The target was a DUF971 domain-containing protein from Myxococcia.
Target sequence: MSDKQATEVRLDRDNGRVLITWDDESRLQYYLDDLRNQCPCASCQGHSPGEVEPPQVKGALLMNIAEVGNYALKFTWSDGHDTGIYTWSYLAKIGQPVIA
Starting binder, a 90-residue minibinder: SLNKHVRFRRRNGRRTYFDYEEPIRWFAREIRRAERRGERALRRQMRRLVRWFRSTDLSEDEMIELLAEAFRDNPRLFRRVVRFLRRELQ

The two are predicted to dock like this:
């Protein structure tokens, strides 16, 4: 497992994305709709029988970002959703490179 | 293991690490819509605002300042929202 650690989290409202810089100097971007739709909580991952995928969210507005201990972030969304705990490992997995 | 804290950076450094102006403008729009639909809808949105406020690092005074700006053109609704907020926070 990489021991890469996040050093900066920025909200880029103009482009609708979160940006995370890591200690290896890599930068990952997370468009808000993608971030919301990749919420790792049980509800969003469709733990009901048949694995029905939850409806896709469009136009997600980020209402708050909070740290959870030293291991994760919690995002609060305009649809009231705030149950997803995004570990740093998970964020490193789902982020997209920034062409910088 | 991760012992480092990650900071949020903002263009408007005097607010908070997170920019709450856009969320407040969103709530203001939702509350104005809800008022047009009726008292039950309005109360529901005001409860959502209070719950959201409790999740933030804003003080009550900072929150009221943001609401005053967002409801500048509707002082009657502003006073209703602030009265509701204060009652719920007792």
């Amino acid at each position: 497992m990489s021991d890469k650690q996040a050093t900066e989290v920025r909200l880029d409202r103009d482009n609708g994305r979160v940006l995370i810089t890591w200690d290896d100097e890599s930068r990952l971007q997370y468009y808000l709709d993608d971030l919301r739709n990749q919420c790792p909580c049980a509800s969003c991952q469709g733990h009901s029988p048949g694995e029905v995928e939850p409806p896709q969210v469009k136009g997600a507005l980020l209402m708050n970002i909070a740290e959870v201990g030293n291991y994760a972030l919690k995002f609060t969304w305009s649809d009231g959703h705030d149950t997803g705990i995004y570990t740093w490992s998970y964020l490193a997995k789902i982020g997209q490179p920034v062409i910088a | 293991s991760l012992n480092k804290h990650v900071r949020f950076r903002r263009r408007n450094g005097r607010r908070t690490y997170f920019d709450y102006e856009e969320p407040i403008r969103w709530f203001a729009r939702e509350i104005r819509r809800a008022e047009r639909r009726g008292e039950r809808a309005l109360r529901r949105q005001m409860r959502r605002l209070v719950r959201w406020f409790r999740s933030t690092d804003l003080s009550e005074d900072e929150m009221i300042e943001l609401l005053a700006e967002a409801f500048r053109d509707n002082p009657r609704l502003f006073r209703r929202v602030v009265r509701f907020l204060r009652r719920e926070l007792q």
The structures and binding effects described here, however plausible, were all computed; none has been measured.

The first round tested one substitution on the starting design, the first incumbent: Pro23Asn, in helix 1. It was predicted to be severely damaging, so the incumbent stayed. Pro23 had packed against the target's Met63, whereas with Asn23 the model no longer placed the interface with any confidence. A likely reason is that a polar amide is a poorer partner than proline for the nonpolar Met63.

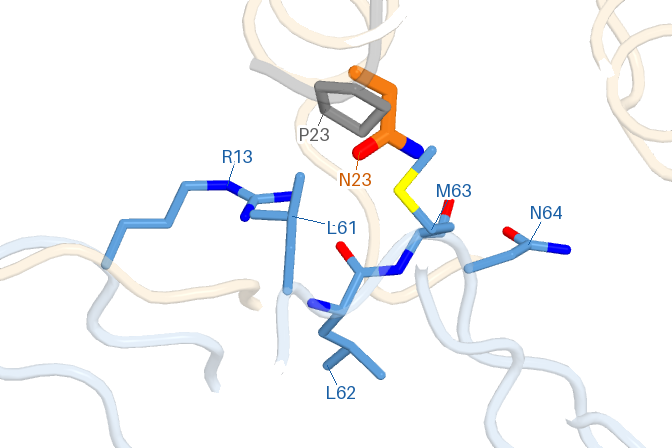
Close-up of Pro23Asn laid onto the earlier design's pose, with the old side chain in gray, the new one in orange and target residues Arg13, Leu61, Leu62, Met63 and Asn64 in blue. The close-ups each come from a single predicted structure, whose polar contacts are dashed; some don't hold up in repeat predictions, and the text doesn't count them.

The next round paired His5Glu, in strand 1, with Pro23Thr, in helix 1. Predicted binding was greatly reduced, and the incumbent was kept. His5 had made only slight contact with the target's Asn70, while Pro23 had again supplied packing on Met63. Neither new residue was given a trustworthy position. Threonine's polar hydroxyl may suit Met63 less well than proline did, but the pair was tested together, so the loss cannot be assigned to either change.

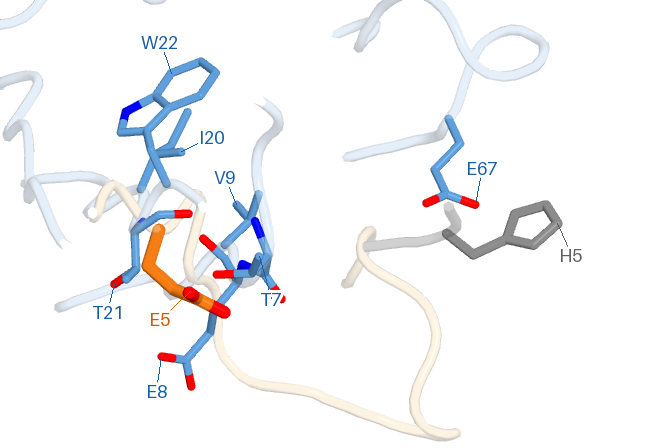
Close-up of His5Glu laid onto the earlier design's pose, with target residues Thr7, Glu8, Val9, Ile20, Thr21, Trp22 and Glu67.

Phe18Tyr, in strand 2, came next as a single substitution. It was predicted to weaken binding, and the incumbent did not change. Phe18 had packed on the target's Leu11, Leu62, Met63, Asn64 and Ile65. Tyr18 kept all of that and added a side-chain hydrogen bond to the backbone of Leu62, yet the pose shifted and the binder's Val6 lost its packing on the target's Trp88. The extra hydroxyl perhaps cost more in this largely nonpolar setting than its hydrogen bond returned.

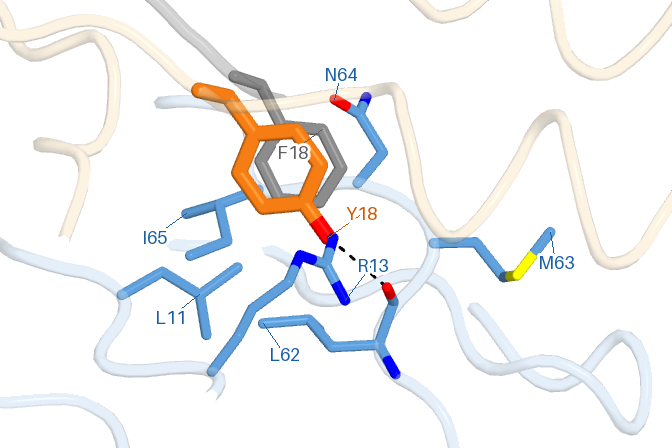
Close-up of Phe18Tyr, with target residues Leu11, Arg13, Leu62, Met63, Asn64 and Ile65.

The following round combined Arg7Tyr, in strand 1, with Tyr20Met, in the loop before helix 1. Computed binding went down, so both were dropped. Tyr7 kept the backbone pairing with the target's Val9 and gained packing on Glu8. At position 20, a hydrogen bond to Asn64 gave way to faint contact with Met63 and Asn64, as might be expected when methionine replaces a residue with a hydroxyl. The pose also moved, and Val6 and Phe8 lost packing on Val9, Trp88 and Ile65 between them. The round does not separate the two effects.

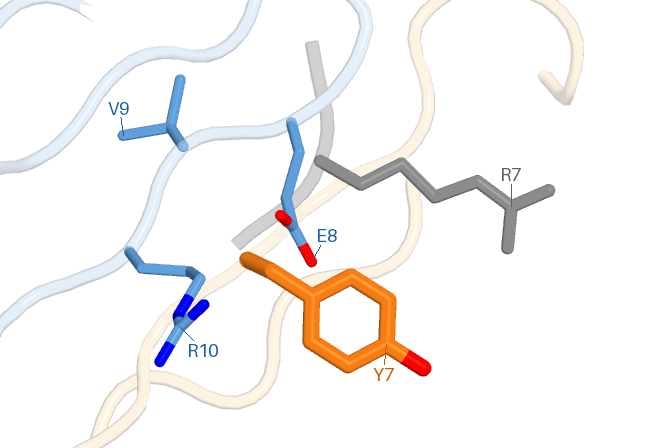
Close-up of Arg7Tyr, with the old binder laid onto the new pose and target residues Glu8, Val9 and Arg10.

Phe18Met, in strand 2, was then tried with Phe27Trp, in helix 1. Together they were predicted to be advantageous, and both were carried forward in a new incumbent. Met18 packed on the same five target residues as Phe18 had: Leu11, Leu62, Met63, Asn64 and Ile65. Trp27, like Phe27, packed on Met63. Val6 lost its packing on Val9. Both new side chains are large and mostly nonpolar, which fits these surroundings, but the listed contacts do not explain the gain or show which substitution supplied it.

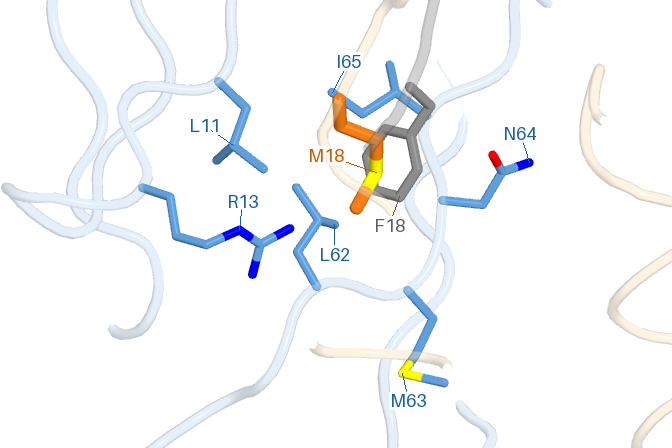
Close-up of Phe18Met, with target residues Leu11, Arg13, Leu62, Met63, Asn64 and Ile65.

Against that incumbent, Val6Trp was tested alone in strand 1. It was expected to hurt binding and was not kept. Val6 had by now only grazed the target's Thr7 and Val9, while Trp6 packed on Val9 and Glu67. More contact therefore did not bring better predicted binding. The bulk of tryptophan may have been awkward to accommodate here, though the contacts do not show it.

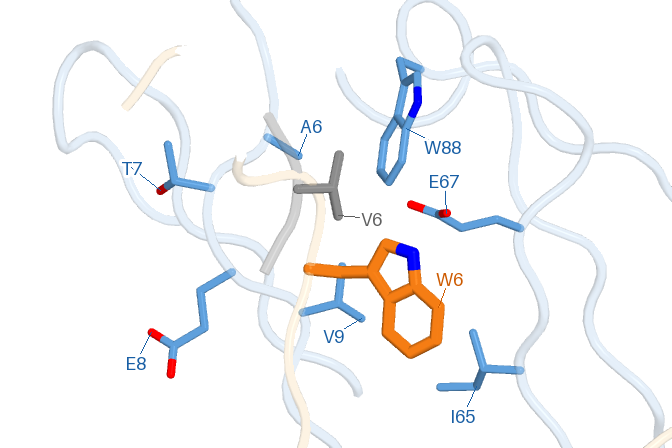
Close-up of Val6Trp, with target residues Ala6, Thr7, Glu8, Val9, Ile65, Glu67 and Trp88.

Arg7His, in strand 1, and Trp52Glu, in helix 2, formed the next pair. The combination was predicted to be highly damaging, leaving the incumbent in place. Arg7 had paired through its backbone with Val9; Trp52 had packed on Met63 and hydrogen-bonded through its side chain to that residue's backbone. The model could not settle on an interface for the double variant. Swapping a large aromatic for a charged glutamate beside Met63 is a plausible cause, but the histidine change was not tested apart from it.

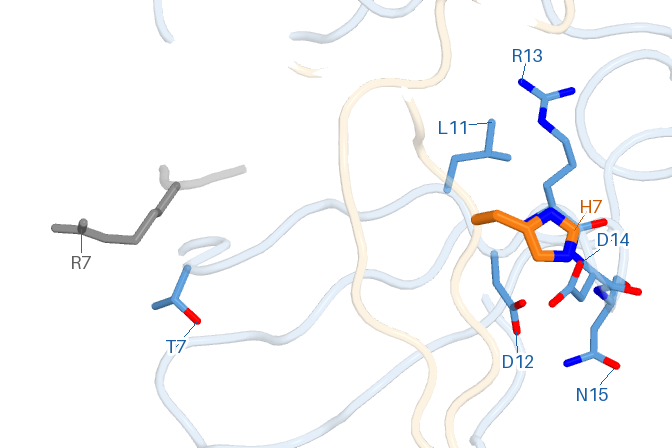
Close-up of Arg7His laid onto the earlier design's pose, with target residues Thr7, Leu11, Asp12, Arg13, Asp14 and Asn15.

Val6Ala, in strand 1, and Glu22Gln, in helix 1, were made together. Predicted binding was reduced, and the incumbent stood. Ala6 lost even the light touch that Val6 had on Thr7 and Val9. Gln22 still packed on the target's Arg13 and Leu61 and hydrogen-bonded to Arg13, but being neutral it could not keep Glu22's salt bridge. The pose shifted and the binder's Thr16 gained packing on Ile65. Losing the charge pair may have contributed, although the alanine change clouds the comparison.

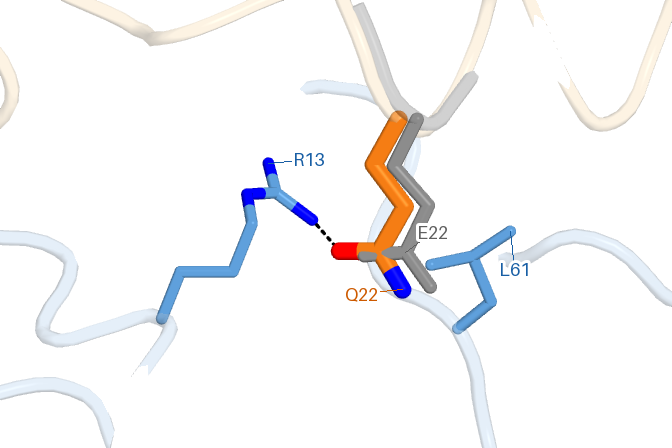
Close-up of Glu22Gln, with target residues Arg13 and Leu61.

Position 22 was then changed alone, as Glu22Ser. This was predicted to weaken binding severely, and the incumbent was retained. Glu22 had packed on Arg13 and Leu61 and formed a salt bridge with Arg13; no reliable placement was found for the serine version. Serine is short and uncharged, so it cannot replace that salt bridge, which probably accounts for at least part of the loss.

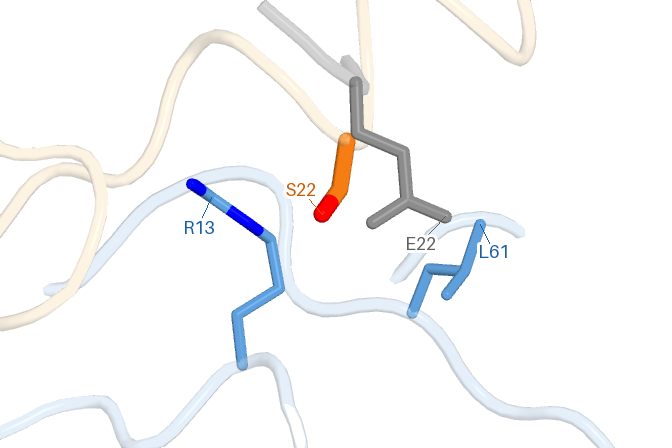
Close-up of Glu22Ser, with target residues Arg13 and Leu61.

Arg7Asn, in strand 1, was joined with Met18Phe, in strand 2, which restored the starting residue at position 18. Predicted binding was essentially unchanged, and the incumbent was kept. Asn7 only brushed Glu8, Val9 and Arg10 where Arg7 had made a backbone pairing with Val9. Phe18 packed on the same five residues as Met18, and the pose shifted. Both side chains at 18 are sizeable and nonpolar, which may be why the exchange was tolerated, though an offsetting effect from position 7 cannot be excluded.

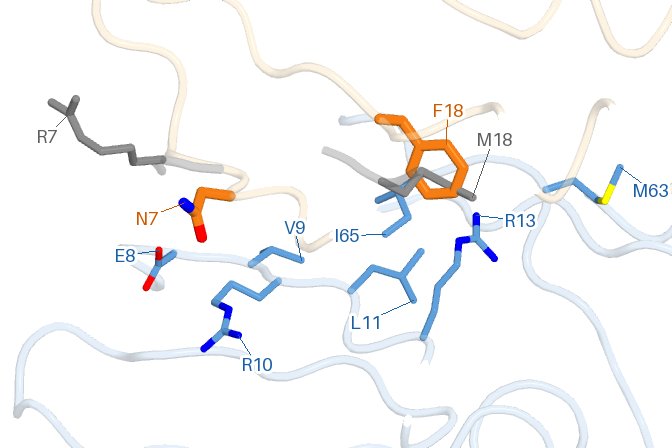
Close-up of Met18Phe and Arg7Asn, with target residues Glu8, Val9, Arg10, Leu11, Arg13, Met63 and Ile65.

The next round held Arg9Lys, in strand 1, and Glu22Pro, in helix 1. Computed binding fell sharply, and neither was adopted. Arg9 had barely met the target's Glu8, and Lys9 had no lasting contact at all. Pro22 still packed on Arg13 but lost Leu61 and the salt bridge. Proline carries no charge to offer Arg13, a likely contributor, given how little position 9 had been touching.

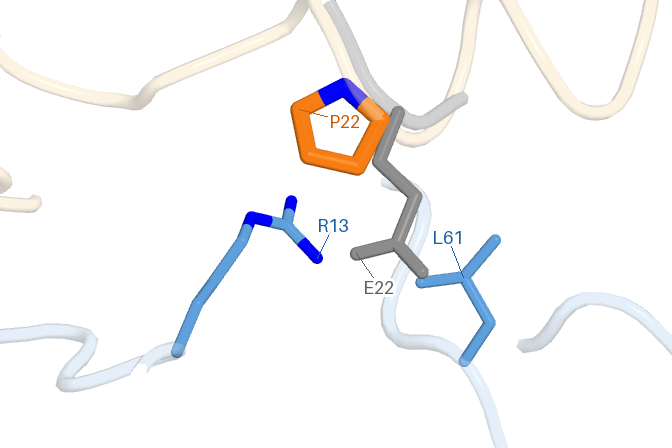
Close-up of Glu22Pro, with target residues Arg13 and Leu61.

Lys4Thr, in the loop leading into strand 1, was paired with Met18Asn, in strand 2. The pair was predicted to be strongly damaging, so the incumbent remained. Lys4 had made marginal contact with the target's Gln5 and Asn70, while Met18 had packed across Leu11, Leu62, Met63, Asn64 and Ile65. The double variant gave no dependable interface. Asparagine is smaller and more polar than methionine, a probable handicap among those mostly nonpolar residues, but Lys4Thr was not ruled out as a cause.

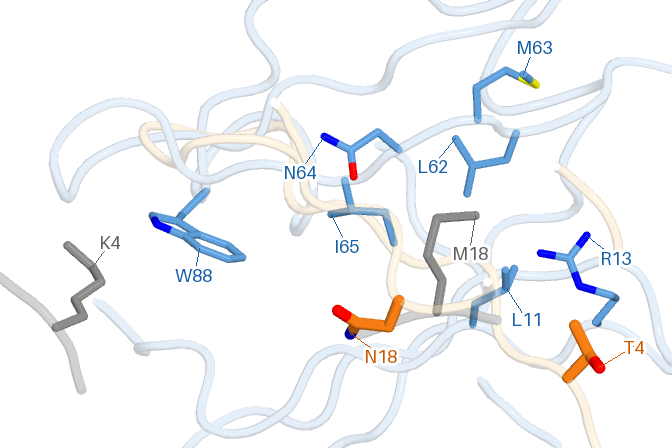
Close-up of Met18Asn and Lys4Thr laid onto the earlier design's pose, with target residues Leu11, Arg13, Leu62, Met63, Asn64, Ile65 and Trp88.

Lys4Glu, in the same loop, was then combined with Trp52Tyr, in helix 2. A large drop in predicted binding followed, and the incumbent held. Glu4 touched only Gln5, and lightly. Tyr52 reproduced both of Trp52's interactions, packing on Met63 and hydrogen-bonding to its backbone. The contacts therefore do not explain so large a loss, nor does the round say which substitution caused it.

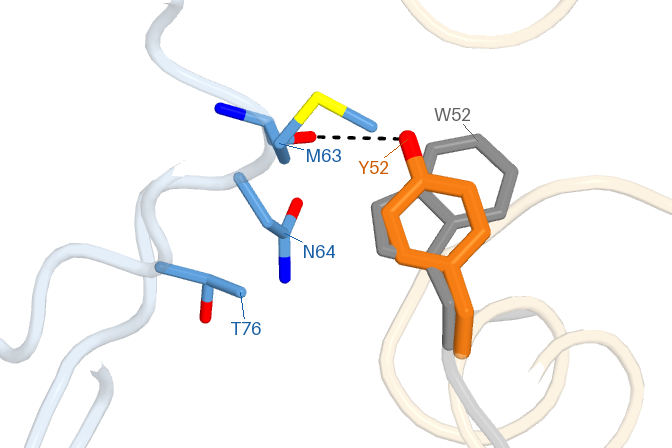
Close-up of Trp52Tyr, with target residues Met63, Asn64 and Thr76.

Phe8Lys and Arg9Asn, neighbors in strand 1, were made together. They were predicted to strengthen binding, and the design carrying both became the incumbent. Phe8 had been packing on the target's Glu67, and Lys8 did the same; a positive charge is a natural match for that glutamate. Asn9 lightly touched Glu8 and Arg10, where Arg9 had touched only Glu8. The binder's Tyr17 also gained a backbone pairing with Leu11. The two substitutions were not separated, so the lysine's share is uncertain.

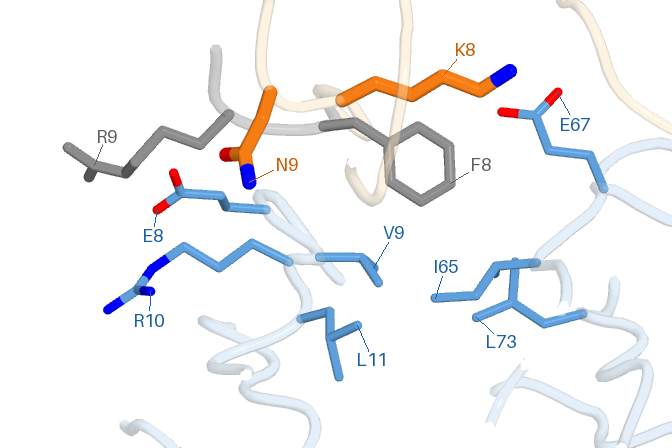
Close-up of Phe8Lys and Arg9Asn, with target residues Glu8, Val9, Arg10, Leu11, Ile65, Glu67 and Leu73.

Helix 1 was revisited with Glu22Trp and Trp26Gln. Predicted binding was much reduced, and the incumbent was unchanged. Glu22 had packed on Arg13 and Leu61, and Trp26 on Leu61, Met63 and Ser78; neither replacement was modelled in a confident position. The pair gave up a negative charge near Arg13 and a large aromatic near Leu61 and Met63. Either loss could plausibly matter, and the round cannot rank them.

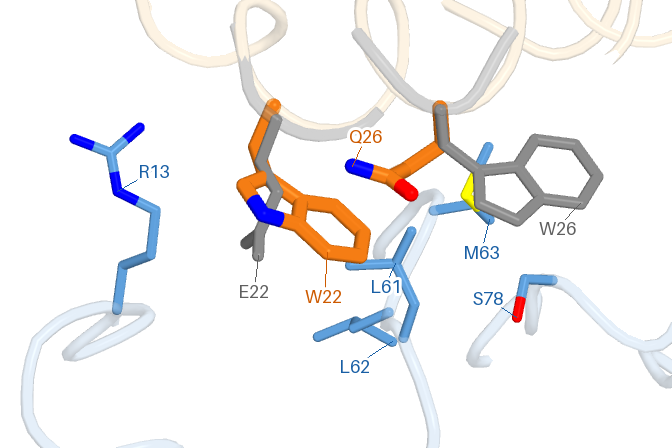
Close-up of Glu22Trp and Trp26Gln laid onto the earlier design's pose, with target residues Arg13, Leu61, Leu62, Met63 and Ser78.

Asp19Glu, in the loop after strand 2, was tested on its own. It was predicted to be severely damaging, and the incumbent stayed. Asp19 had formed a salt bridge with the target's Arg13, but the glutamate version had no dependable pose. Since the charge is the same, the greater length of glutamate is the likely problem.

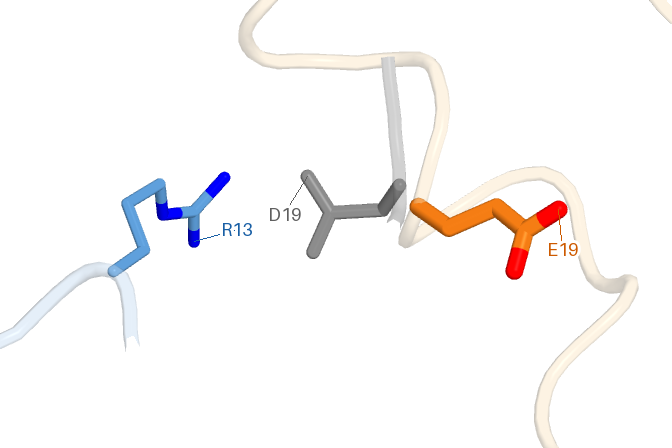
Close-up of Asp19Glu laid onto the earlier design's pose, with target residue Arg13.

Arg14Leu, in strand 2, was likewise a single substitution. It was expected to help binding and was carried forward. Arg14 had no steady contact with the target, whereas Leu14 packed on Ala6, Thr7, Glu8, Val9, Glu67 and Trp88. The pose shifted: the neighboring Arg15 gained backbone pairings with Thr7 and Val9, and Arg7 exchanged its backbone pairing with Thr7 for a side-chain hydrogen bond to the backbone of Ile65. Val6 lost its packing on Ala6 and Trp88. A nonpolar side chain probably suits Ala6, Val9 and Trp88 better than a charged one.

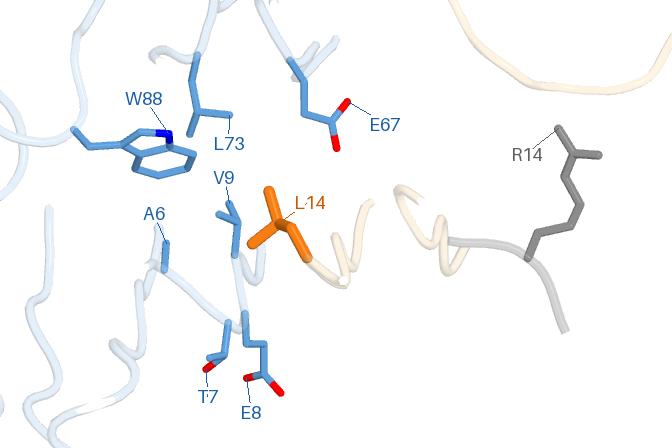
Close-up of Arg14Leu, with the old binder laid onto the new pose and target residues Ala6, Thr7, Glu8, Val9, Glu67, Leu73 and Trp88.

That design was the best overall, with predicted binding far better than the starting design's. It carried Phe8Lys, Arg9Asn, Arg14Leu, Phe18Met and Phe27Trp.
Best binder: SLNKHVRKNRRNGLRTYMDYEEPIRWWAREIRRAERRGERALRRQMRRLVRWFRSTDLSEDEMIELLAEAFRDNPRLFRRVVRFLRRELQ

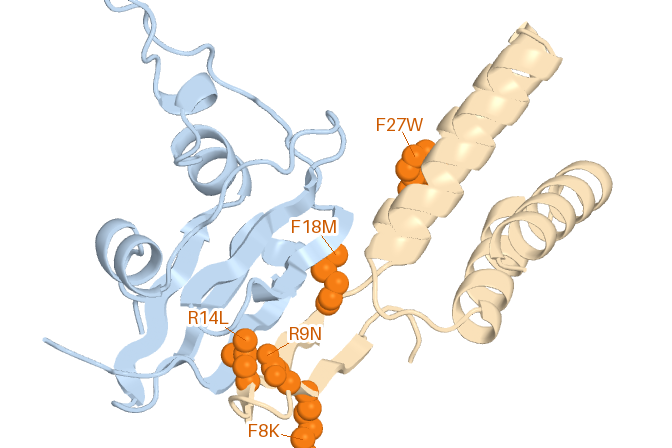
The whole final complex, with the target in pale blue, the binder in pale orange and the side chains that differ from the start shown as orange spheres.

Taken together, the predictions favor a binder that meets the target's Arg13 with negative charge and its Leu11, Leu61, Met63 and Ile65 with nonpolar bulk. At position 19, aspartate is favored, since even glutamate was predicted to fail. At position 22, glutamate is favored: serine alone was strongly damaging, and glutamine, proline and tryptophan all appeared in losing pairs.

Position 18 wants a large nonpolar side chain. Methionine and phenylalanine looked nearly interchangeable, with some doubt because other positions changed alongside them; tyrosine was worse, and asparagine was in a pair that fared much worse. Position 23 favors proline over asparagine, and probably over threonine. Tryptophan is the safer choice at 52, and probably at 26, though their replacements were tested only in pairs. Tyr20 is worth keeping for its hydrogen bond to Asn64, with the same caution.

Along the binder's edge strands, leucine at 14 has the clearest support, because it was tested alone and gained broad packing. Lysine at 8, facing Glu67, is promising but was tested only with Arg9Asn. Position 6 is better left as valine than enlarged to tryptophan. What to avoid, on these predictions, is polar replacements near Met63, loss of charge opposite Arg13, and the assumption that more contacts must mean stronger binding.